Interviewer: A methionine near the start of a helix marks this site, alongside a strand the binder can pair with. The target is an ACT domain-containing protein from Fructilactobacillus sanfranciscensis.

Its sequence: MTIAKKYIVNKELLPTILPKVVKAYKLLDSGKAKSISNAAKQIGISRDVIYKYRGLISDYDDSELSKKVIFSVRINDQYGVMSKILTVISKNDASVITINMTLPIHKEAVINFTIDTHQLRESLHEMLDEINELPEIISVNLISAE

The starting 90-residue minibinder: MSVLEAIYGFIDELRALLRRNVPGLGFEIQWERLDPSLDLYYLRVSSEKGLYAELYAAEEDDVEEVIEEMRRKAREFIEEVKRQEEEARR

The two are predicted to dock like this:
Amino acid sequence: MTIAKKYIVNKELLPTILPKVVKAYKLLDSGKAKSISNAAKQIGISRDVIYKYRGLISDYDDSELSKKVIFSVRINDQYGVMSKILTVISKNDASVITINMTLPIHKEAVINFTIDTHQLRESLHEMLDEINELPEIISVNLISAE
Amino acid sequence: MSVLEAIYGFIDELRALLRRNVPGLGFEIQWERLDPSLDLYYLRVSSEKGLYAELYAAEEDDVEEVIEEMRRKAREFIEEVKRQEEEARR
């Protein structure tokens, strides 16, 4: 048995079918799809594609190398911004472990999150980009990933 | 609505209360899931002058009682901060 070389690449370099296959595997692993046929139907790909790529592709953020992520968010401190951030985190199936927020005299704030990414649905990068797209967000900085 | 969701919503409410009632001071807000298996949560607010308030809540608690307790503790904290600020001006 030969151990194949593996590469880590930006999602944008992949044919669009490959990220869909990874999503199907996540549905199967989480129990949100009860069979390969069900996962294929939910994602809109064939069963044959799911079989073809089994064991050959995975999301880098799904590696066993890290389950805890620490990131910082600088915000314009407006009402409801915390709820928006937490909604994005929850929608991506990440769990918040700690929140530490400093409220200085001015209307900016810095929030440090520690999250558990064991069951993260999308990539960590995609989740952080989604947070950064919120209008109240000044910046998002990844501090560490286990 | 769950207790966790109520706490998350209250963090936004707490920030608004602090900005409205004690705008001249800095604060720190800390939330922690103390034990995932127990569904036990911890929330703390502290002023730059060392005053603080804290709350423990479990997912099994009555959500309306948790909300009322968070609001009561926040109001009491703010009153205490204002009192300390008035004394410091003497």

How do they meet?

Designer: The binder's first helix covers that methionine, the target's Met82, and its first strand pairs with the target's Ile97 to Leu103. Every structure and outcome here is computed, with nothing measured in an assay.

Interviewer: The first step is I11A, F27L and E32D. The binder's Ile11, Phe27 and Glu32 rest on the target's Met82, Leu103 and Thr98, respectively. Is stronger binding predicted?

Designer: No, it appears far weaker, with no reliable pose. Shrinking three contacting side chains may leave too little packing.

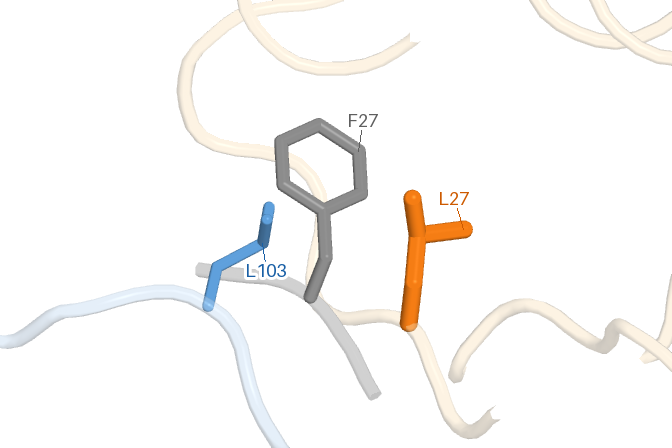
F27L beside Leu103, with the old side chain gray, the new one orange and the target blue. These views use one predicted model apiece and draw its polar contacts as dashes; some don't hold up in repeat predictions, and the text doesn't count them.

Interviewer: Next come G26I, F27L and E32P, where Gly26 grazes the target's Leu103 and Ile105. Are they tolerated?

Designer: No, predicted affinity falls sharply, and the pose is uncertain. Proline lacks a backbone NH and could disrupt the strand, though the other changes may contribute.

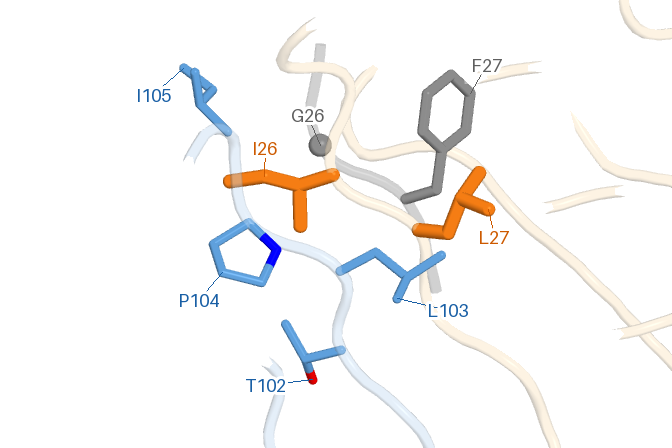
F27L and G26I near the target's Thr102 to Ile105.

Interviewer: Take Y8V, D12Y and E13I. Tyr8 lies on the target's Leu86 and Glu13 brushes its Tyr79. Asp12 hydrogen-bonds to its Ser83 and the backbone of Gly80, Met82 and Ser83. Is binding gained or reduced?

Designer: Greatly reduced in the prediction, with no convincing complex. Aspartate suits the free NH groups at a helix's start, and tyrosine probably cannot replace it.

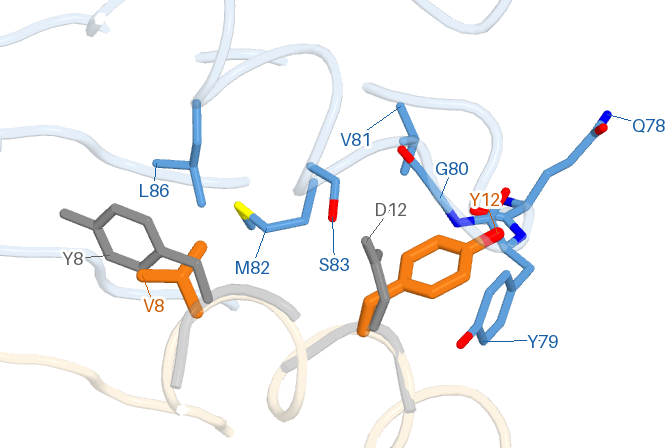
D12Y and Y8V near the target's Gly80, Met82, Ser83 and Leu86.

Interviewer: With E28L and W31F, Glu28 skims the target's Asn100 and Met101, while Trp31 covers its Val96 to Ile99. Is stronger binding expected?

Designer: No, it appears comparable, so the starting sequence remains the working design. Leu28 grazes the target's Met101 and Thr102. Phe31 keeps Val96, Ile99 and the backbone bond to Ile99, so the smaller ring seems sufficient.

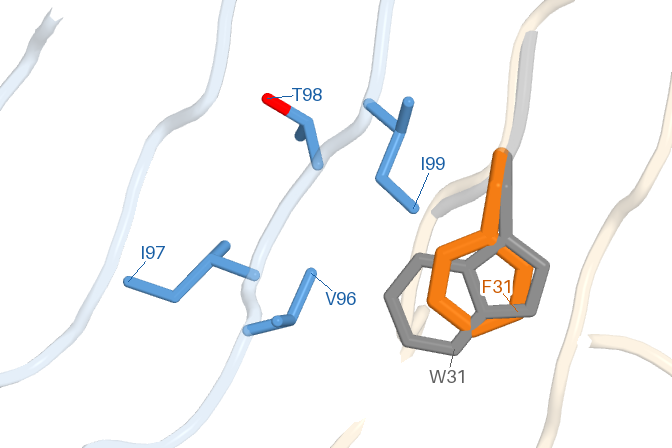
W31F against the target's Val96 to Ile99.

Interviewer: Are L18Q, R19K and E32Y tolerated? Leu18 just reaches the target's Leu103, and Arg19 forms a salt bridge with its Asp77 and bonds to the Pro104 and His106 backbone.

Designer: No, much predicted affinity is lost, along with any dependable pose. Lysine keeps the charge but may not reproduce arginine's spread of hydrogen bonds.

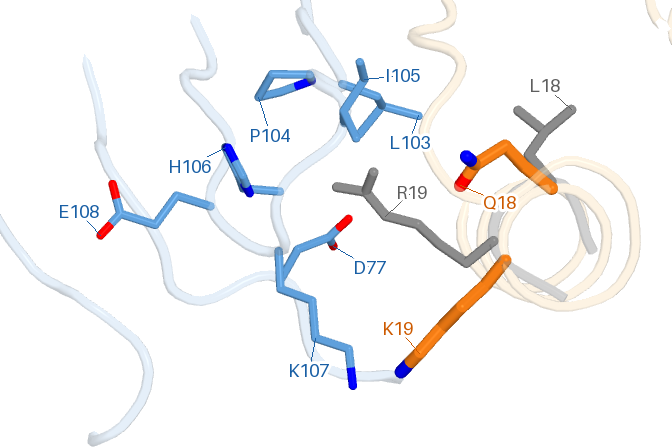
R19K and L18Q near the target's Asp77, Leu103, Pro104 and His106.

Interviewer: F27H, E28Q and E32K alter strand residues facing the target's Leu103, Asn100 and Thr98. Gained or reduced?

Designer: Modelled binding is sharply reduced, and no pose is trustworthy. Polar histidine may be a poor partner for Leu103.

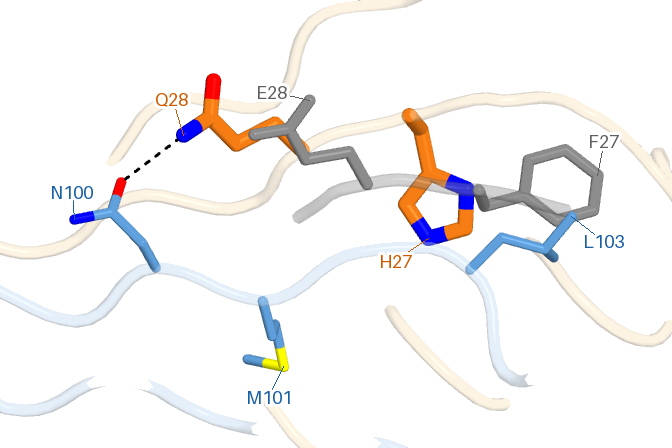
F27H and E28Q beside the target's Asn100, Met101 and Leu103.

Interviewer: R19F replaces the arginine bridging to the target's Asp77, and R33F a residue backbone-paired with its Ile97. Is the prediction stronger?

Designer: No, far weaker, without a credible pose. A ring at 19 offers neither charge nor hydrogen bonds, which plausibly contributes.

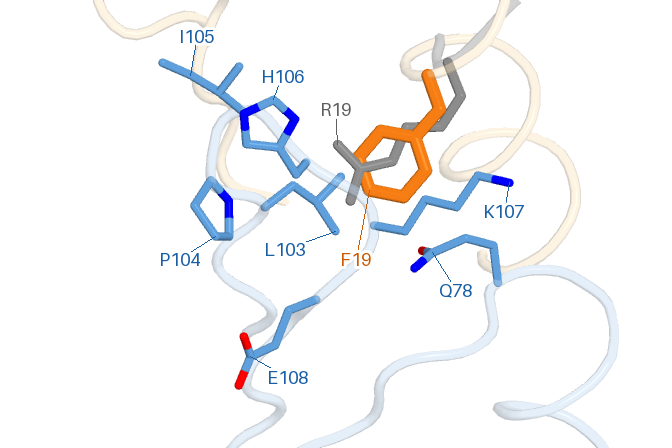
R19F near the target's Gln78, Pro104 and His106.

Interviewer: Are F27Y and E32V tolerated where the binder meets the target's Leu103 and Thr98?

Designer: No, predicted affinity drops. Val32 still meets Thr98, and Tyr27 lies along Thr102 to Pro104 but lacks the backbone bond to Leu103. The binder's Arg15 and Ile29 also lose Leu103, suggesting the added hydroxyl unsettles this corner.

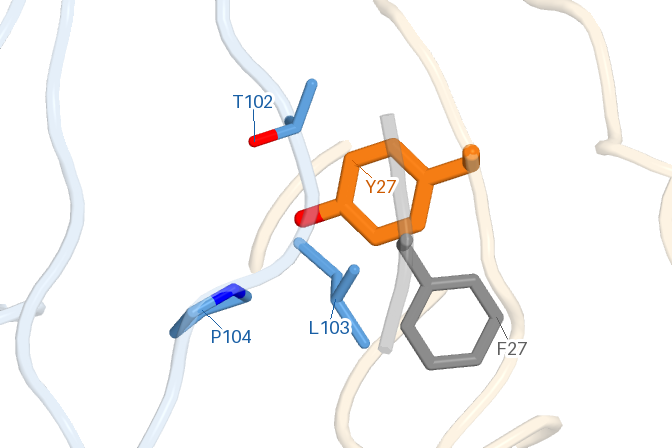
F27Y against the target's Thr102, Leu103 and Pro104.

Interviewer: Y8Q and R19I change the residues on the target's Leu86 and Asp77. Which way does binding go?

Designer: It is predicted to fall. Gln8 still contacts Leu86, but Ile19 only brushes Asp77, and the binder's Asp12 loses a bond to Ser83. The missing arginine bonds are a likely cost.

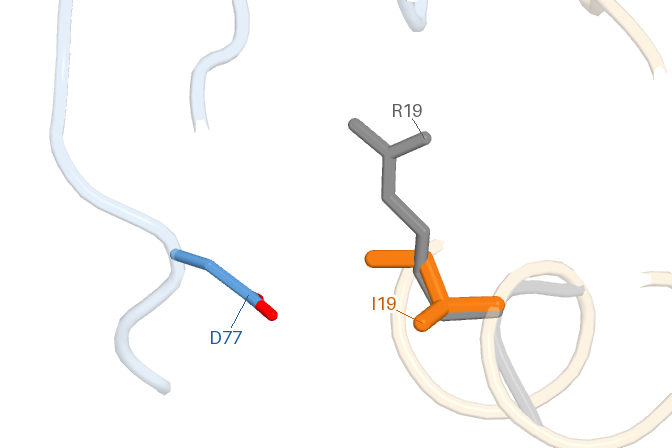
R19I beside the target's Asp77.

Interviewer: Now I11L, P36R and S37R. Ile11 sits on the target's Met82, while loop residues Pro36 and Ser37 have no lasting contact. Is stronger binding predicted?

Designer: Yes, and this becomes the working design. Leu11 reaches the target's Met101 as well as Met82, while Arg36 and Arg37 form salt bridges with its Asp116 and Glu64. Packing, charge pairing or both could be responsible.

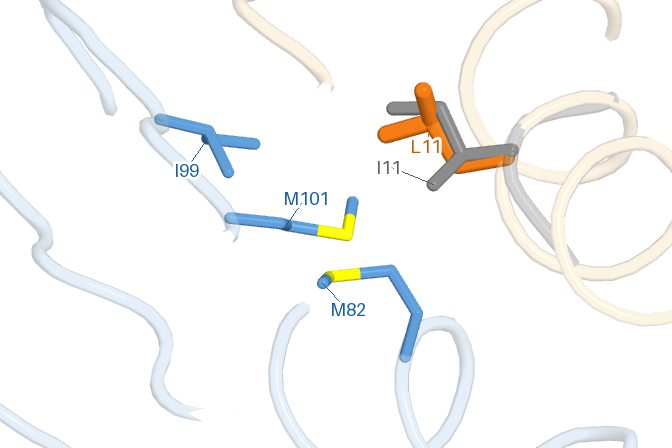
I11L among the target's Met82, Ile99 and Met101.

Interviewer: Are R19I, L25T and R37M tolerated? The arginines pair with the target's Asp77 and Glu64, and Leu25 grazes its Leu103 and Ile105.

Designer: No, computed affinity is lost. Ile19 and Met37 hardly touch the target, and Thr25 has no stable contact. Removing two salt bridges probably matters.

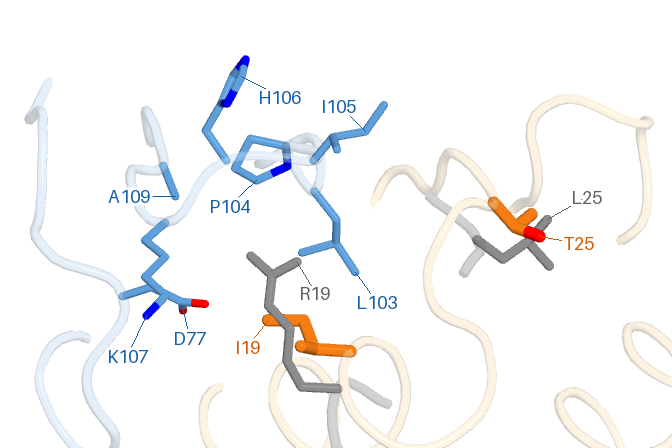
R19I and L25T near the target's Asp77 and Leu103 to His106.

Interviewer: Consider R15V, G24E and W31F. Arg15 bonds to the target's Asp77 and Gln78 and lies across its Met101 and Leu103. Gly24 skims its Ile105, and Trp31 covers Val96 to Ile99. Gained or reduced?

Designer: Gained, by prediction, and all three carry forward. Val15 keeps Met101 and Leu103, Glu24 still skims Ile105, and Phe31 holds Val96 and Ile99. Position 15 may mainly need nonpolar packing, but the contacts don't explain the gain.

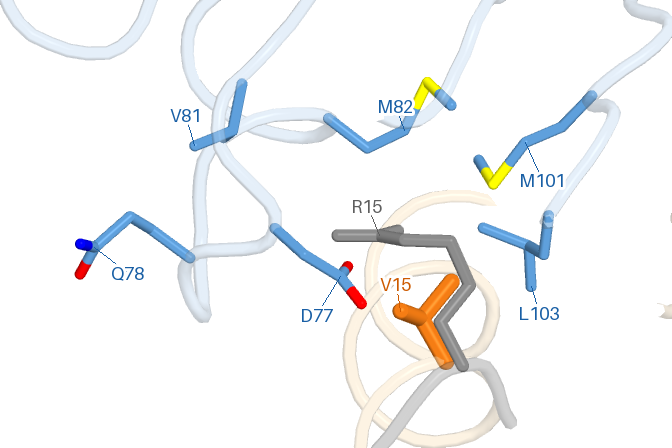
R15V near the target's Asp77, Gln78, Met101 and Leu103.

Interviewer: What of V15A, E28K and I29V? Val15 and Ile29 both press on the target's Met101 and Leu103, and Glu28 brushes its Asn100 and Met101. Is stronger binding expected?

Designer: No, it appears comparable, so they are left behind. Ala15 keeps Leu103, Val29 keeps Met101, and Lys28 makes only glancing contact. The two smaller residues seem to share the patch adequately.

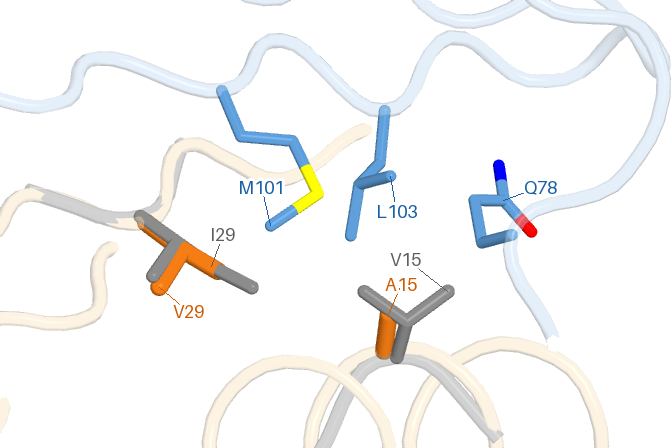
I29V and V15A by the target's Gln78, Met101 and Leu103.

Interviewer: Are L25V and E28L tolerated? Leu25 lightly touches the target's Leu103 and Ile105, and Glu28 its Asn100 and Met101.

Designer: Yes, predicted affinity even improves, and both join the working design. Val25 keeps those light contacts, and Leu28 grazes Met101 and Thr102. That hardly explains the gain, and E28L brought none when paired with W31F.

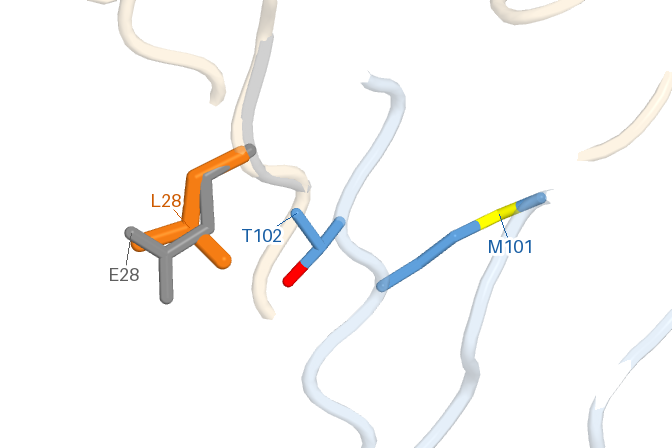
E28L beside the target's Met101 and Thr102.

Interviewer: Next are E24R, F27Y and A58I. Glu24 skims the target's Ile105, Phe27 pairs with its Leu103, and Ala58 has no regular contact. Gained or reduced?

Designer: Heavily reduced in the prediction, with the pose unresolved. Tyr27 again features in a loss, though a bulkier residue at 58 could also strain the binder's fold.

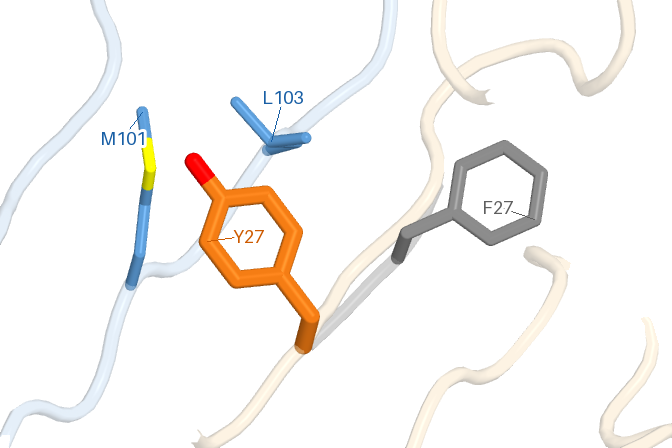
F27Y near the target's Met101 and Leu103.

Interviewer: With Y8L and G26A, Tyr8 rests on the target's Leu86 and Gly26 brushes its Leu103 to Ile105. Is stronger binding predicted?

Designer: Yes, and both are kept. Leu8 and Ala26 retain those contacts, and the binder's Arg33 now packs against the target's Ile97. Leucine may fit Leu86 more neatly, or alanine may steady the loop.

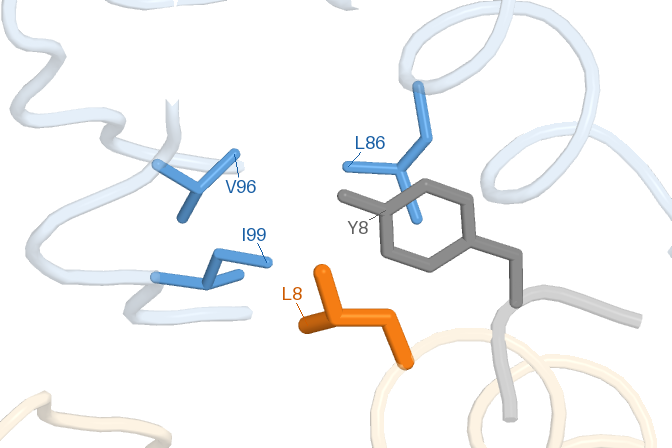
Y8L near the target's Leu86, Val96 and Ile99.

Interviewer: Are V25L, A26S and F31Q tolerated? Val25 and Ala26 skirt the target's Leu103 and Ile105, and Phe31 covers its Val96 and Ile99.

Designer: No, modelled affinity collapses and no clear pose emerges. Polar glutamine on that hydrophobic patch is the likeliest cause.

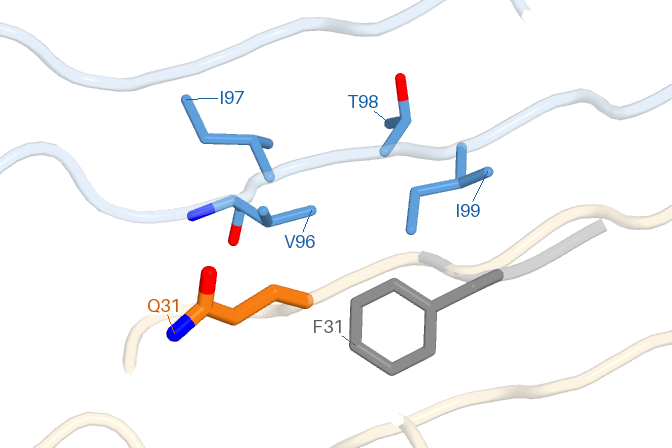
F31Q beside the target's Val96 to Ile99.

Interviewer: R33H changes the residue that packs and backbone-pairs with the target's Ile97, and E60D one without steady contact. Gained or reduced?

Designer: Neither; predicted binding is about the same, and the working design stands. His33 keeps both interactions and Asp60 stays clear, so arginine seems dispensable at 33.

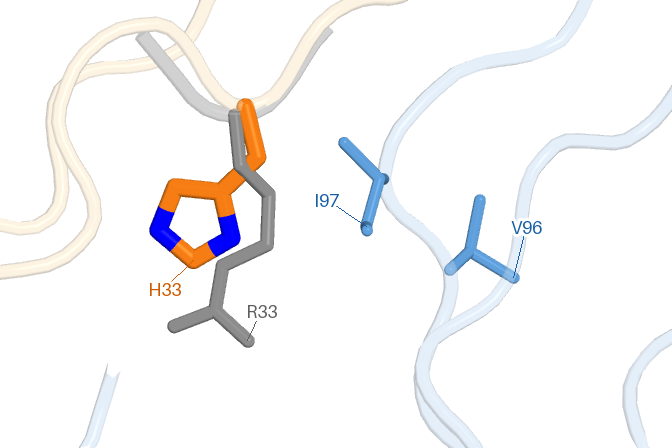
R33H beside the target's Val96 and Ile97.

Interviewer: Then F31I and D35S. Phe31 sits on the target's Val96 and Ile99, while Asp35 has no lasting contact. Is stronger binding expected?

Designer: No, it appears weaker. Ser35 stays clear, and Ile31 keeps Ile99 but loses Val96. Spanning both probably takes a ring.

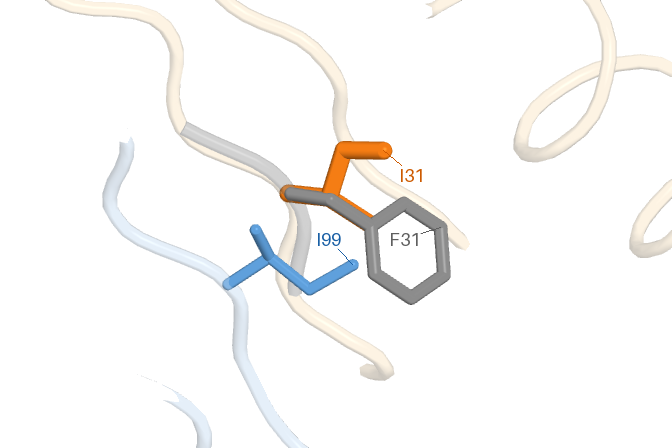
F31I against the target's Ile99.

Interviewer: Which design comes out best?

Designer: The one completed by Y8L and G26A, which also carries I11L, R15V, G24E, L25V, E28L, W31F, P36R and S37R. It has a confidently modelled interface and is predicted to bind far better than the start.

Its sequence: MSVLEAILGFLDELVALLRRNVPEVAFLIQFERLDRRLDLYYLRVSSEKGLYAELYAAEEDDVEEVIEEMRRKAREFIEEVKRQEEEARR

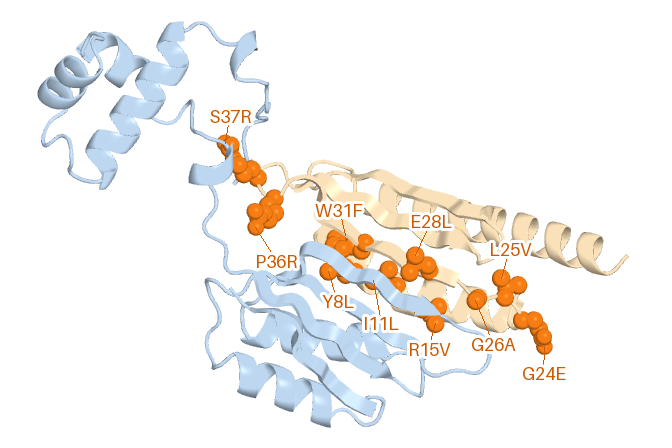
The final complex, with the target pale blue, the binder pale orange and the changed side chains as orange spheres.

Interviewer: What does this target want from a binder?

Designer: The predictions favor a strand whose positions 27, 29, 31 and 33 pair with the target's Leu103, Met101, Ile99 and Ile97, with phenylalanine at 27 and an aromatic ring at 31. On the helix, they favor leucines at 8 and 11 against the target's Leu86 and Met82, and a small nonpolar residue at 15. They also favor Asp12 capping the target's helix and Arg19 bonding to its loops.

Arginines at 36 and 37 are less certain: their salt bridges are absent from the final model, where Arg36 bonds to the target's Ser66 but sits near its like-charged Lys68. The predictions argue against polar residues at 31 and against replacing Asp12, Arg19, Phe27 or Glu32, although every such change came with others, so none is proven responsible alone.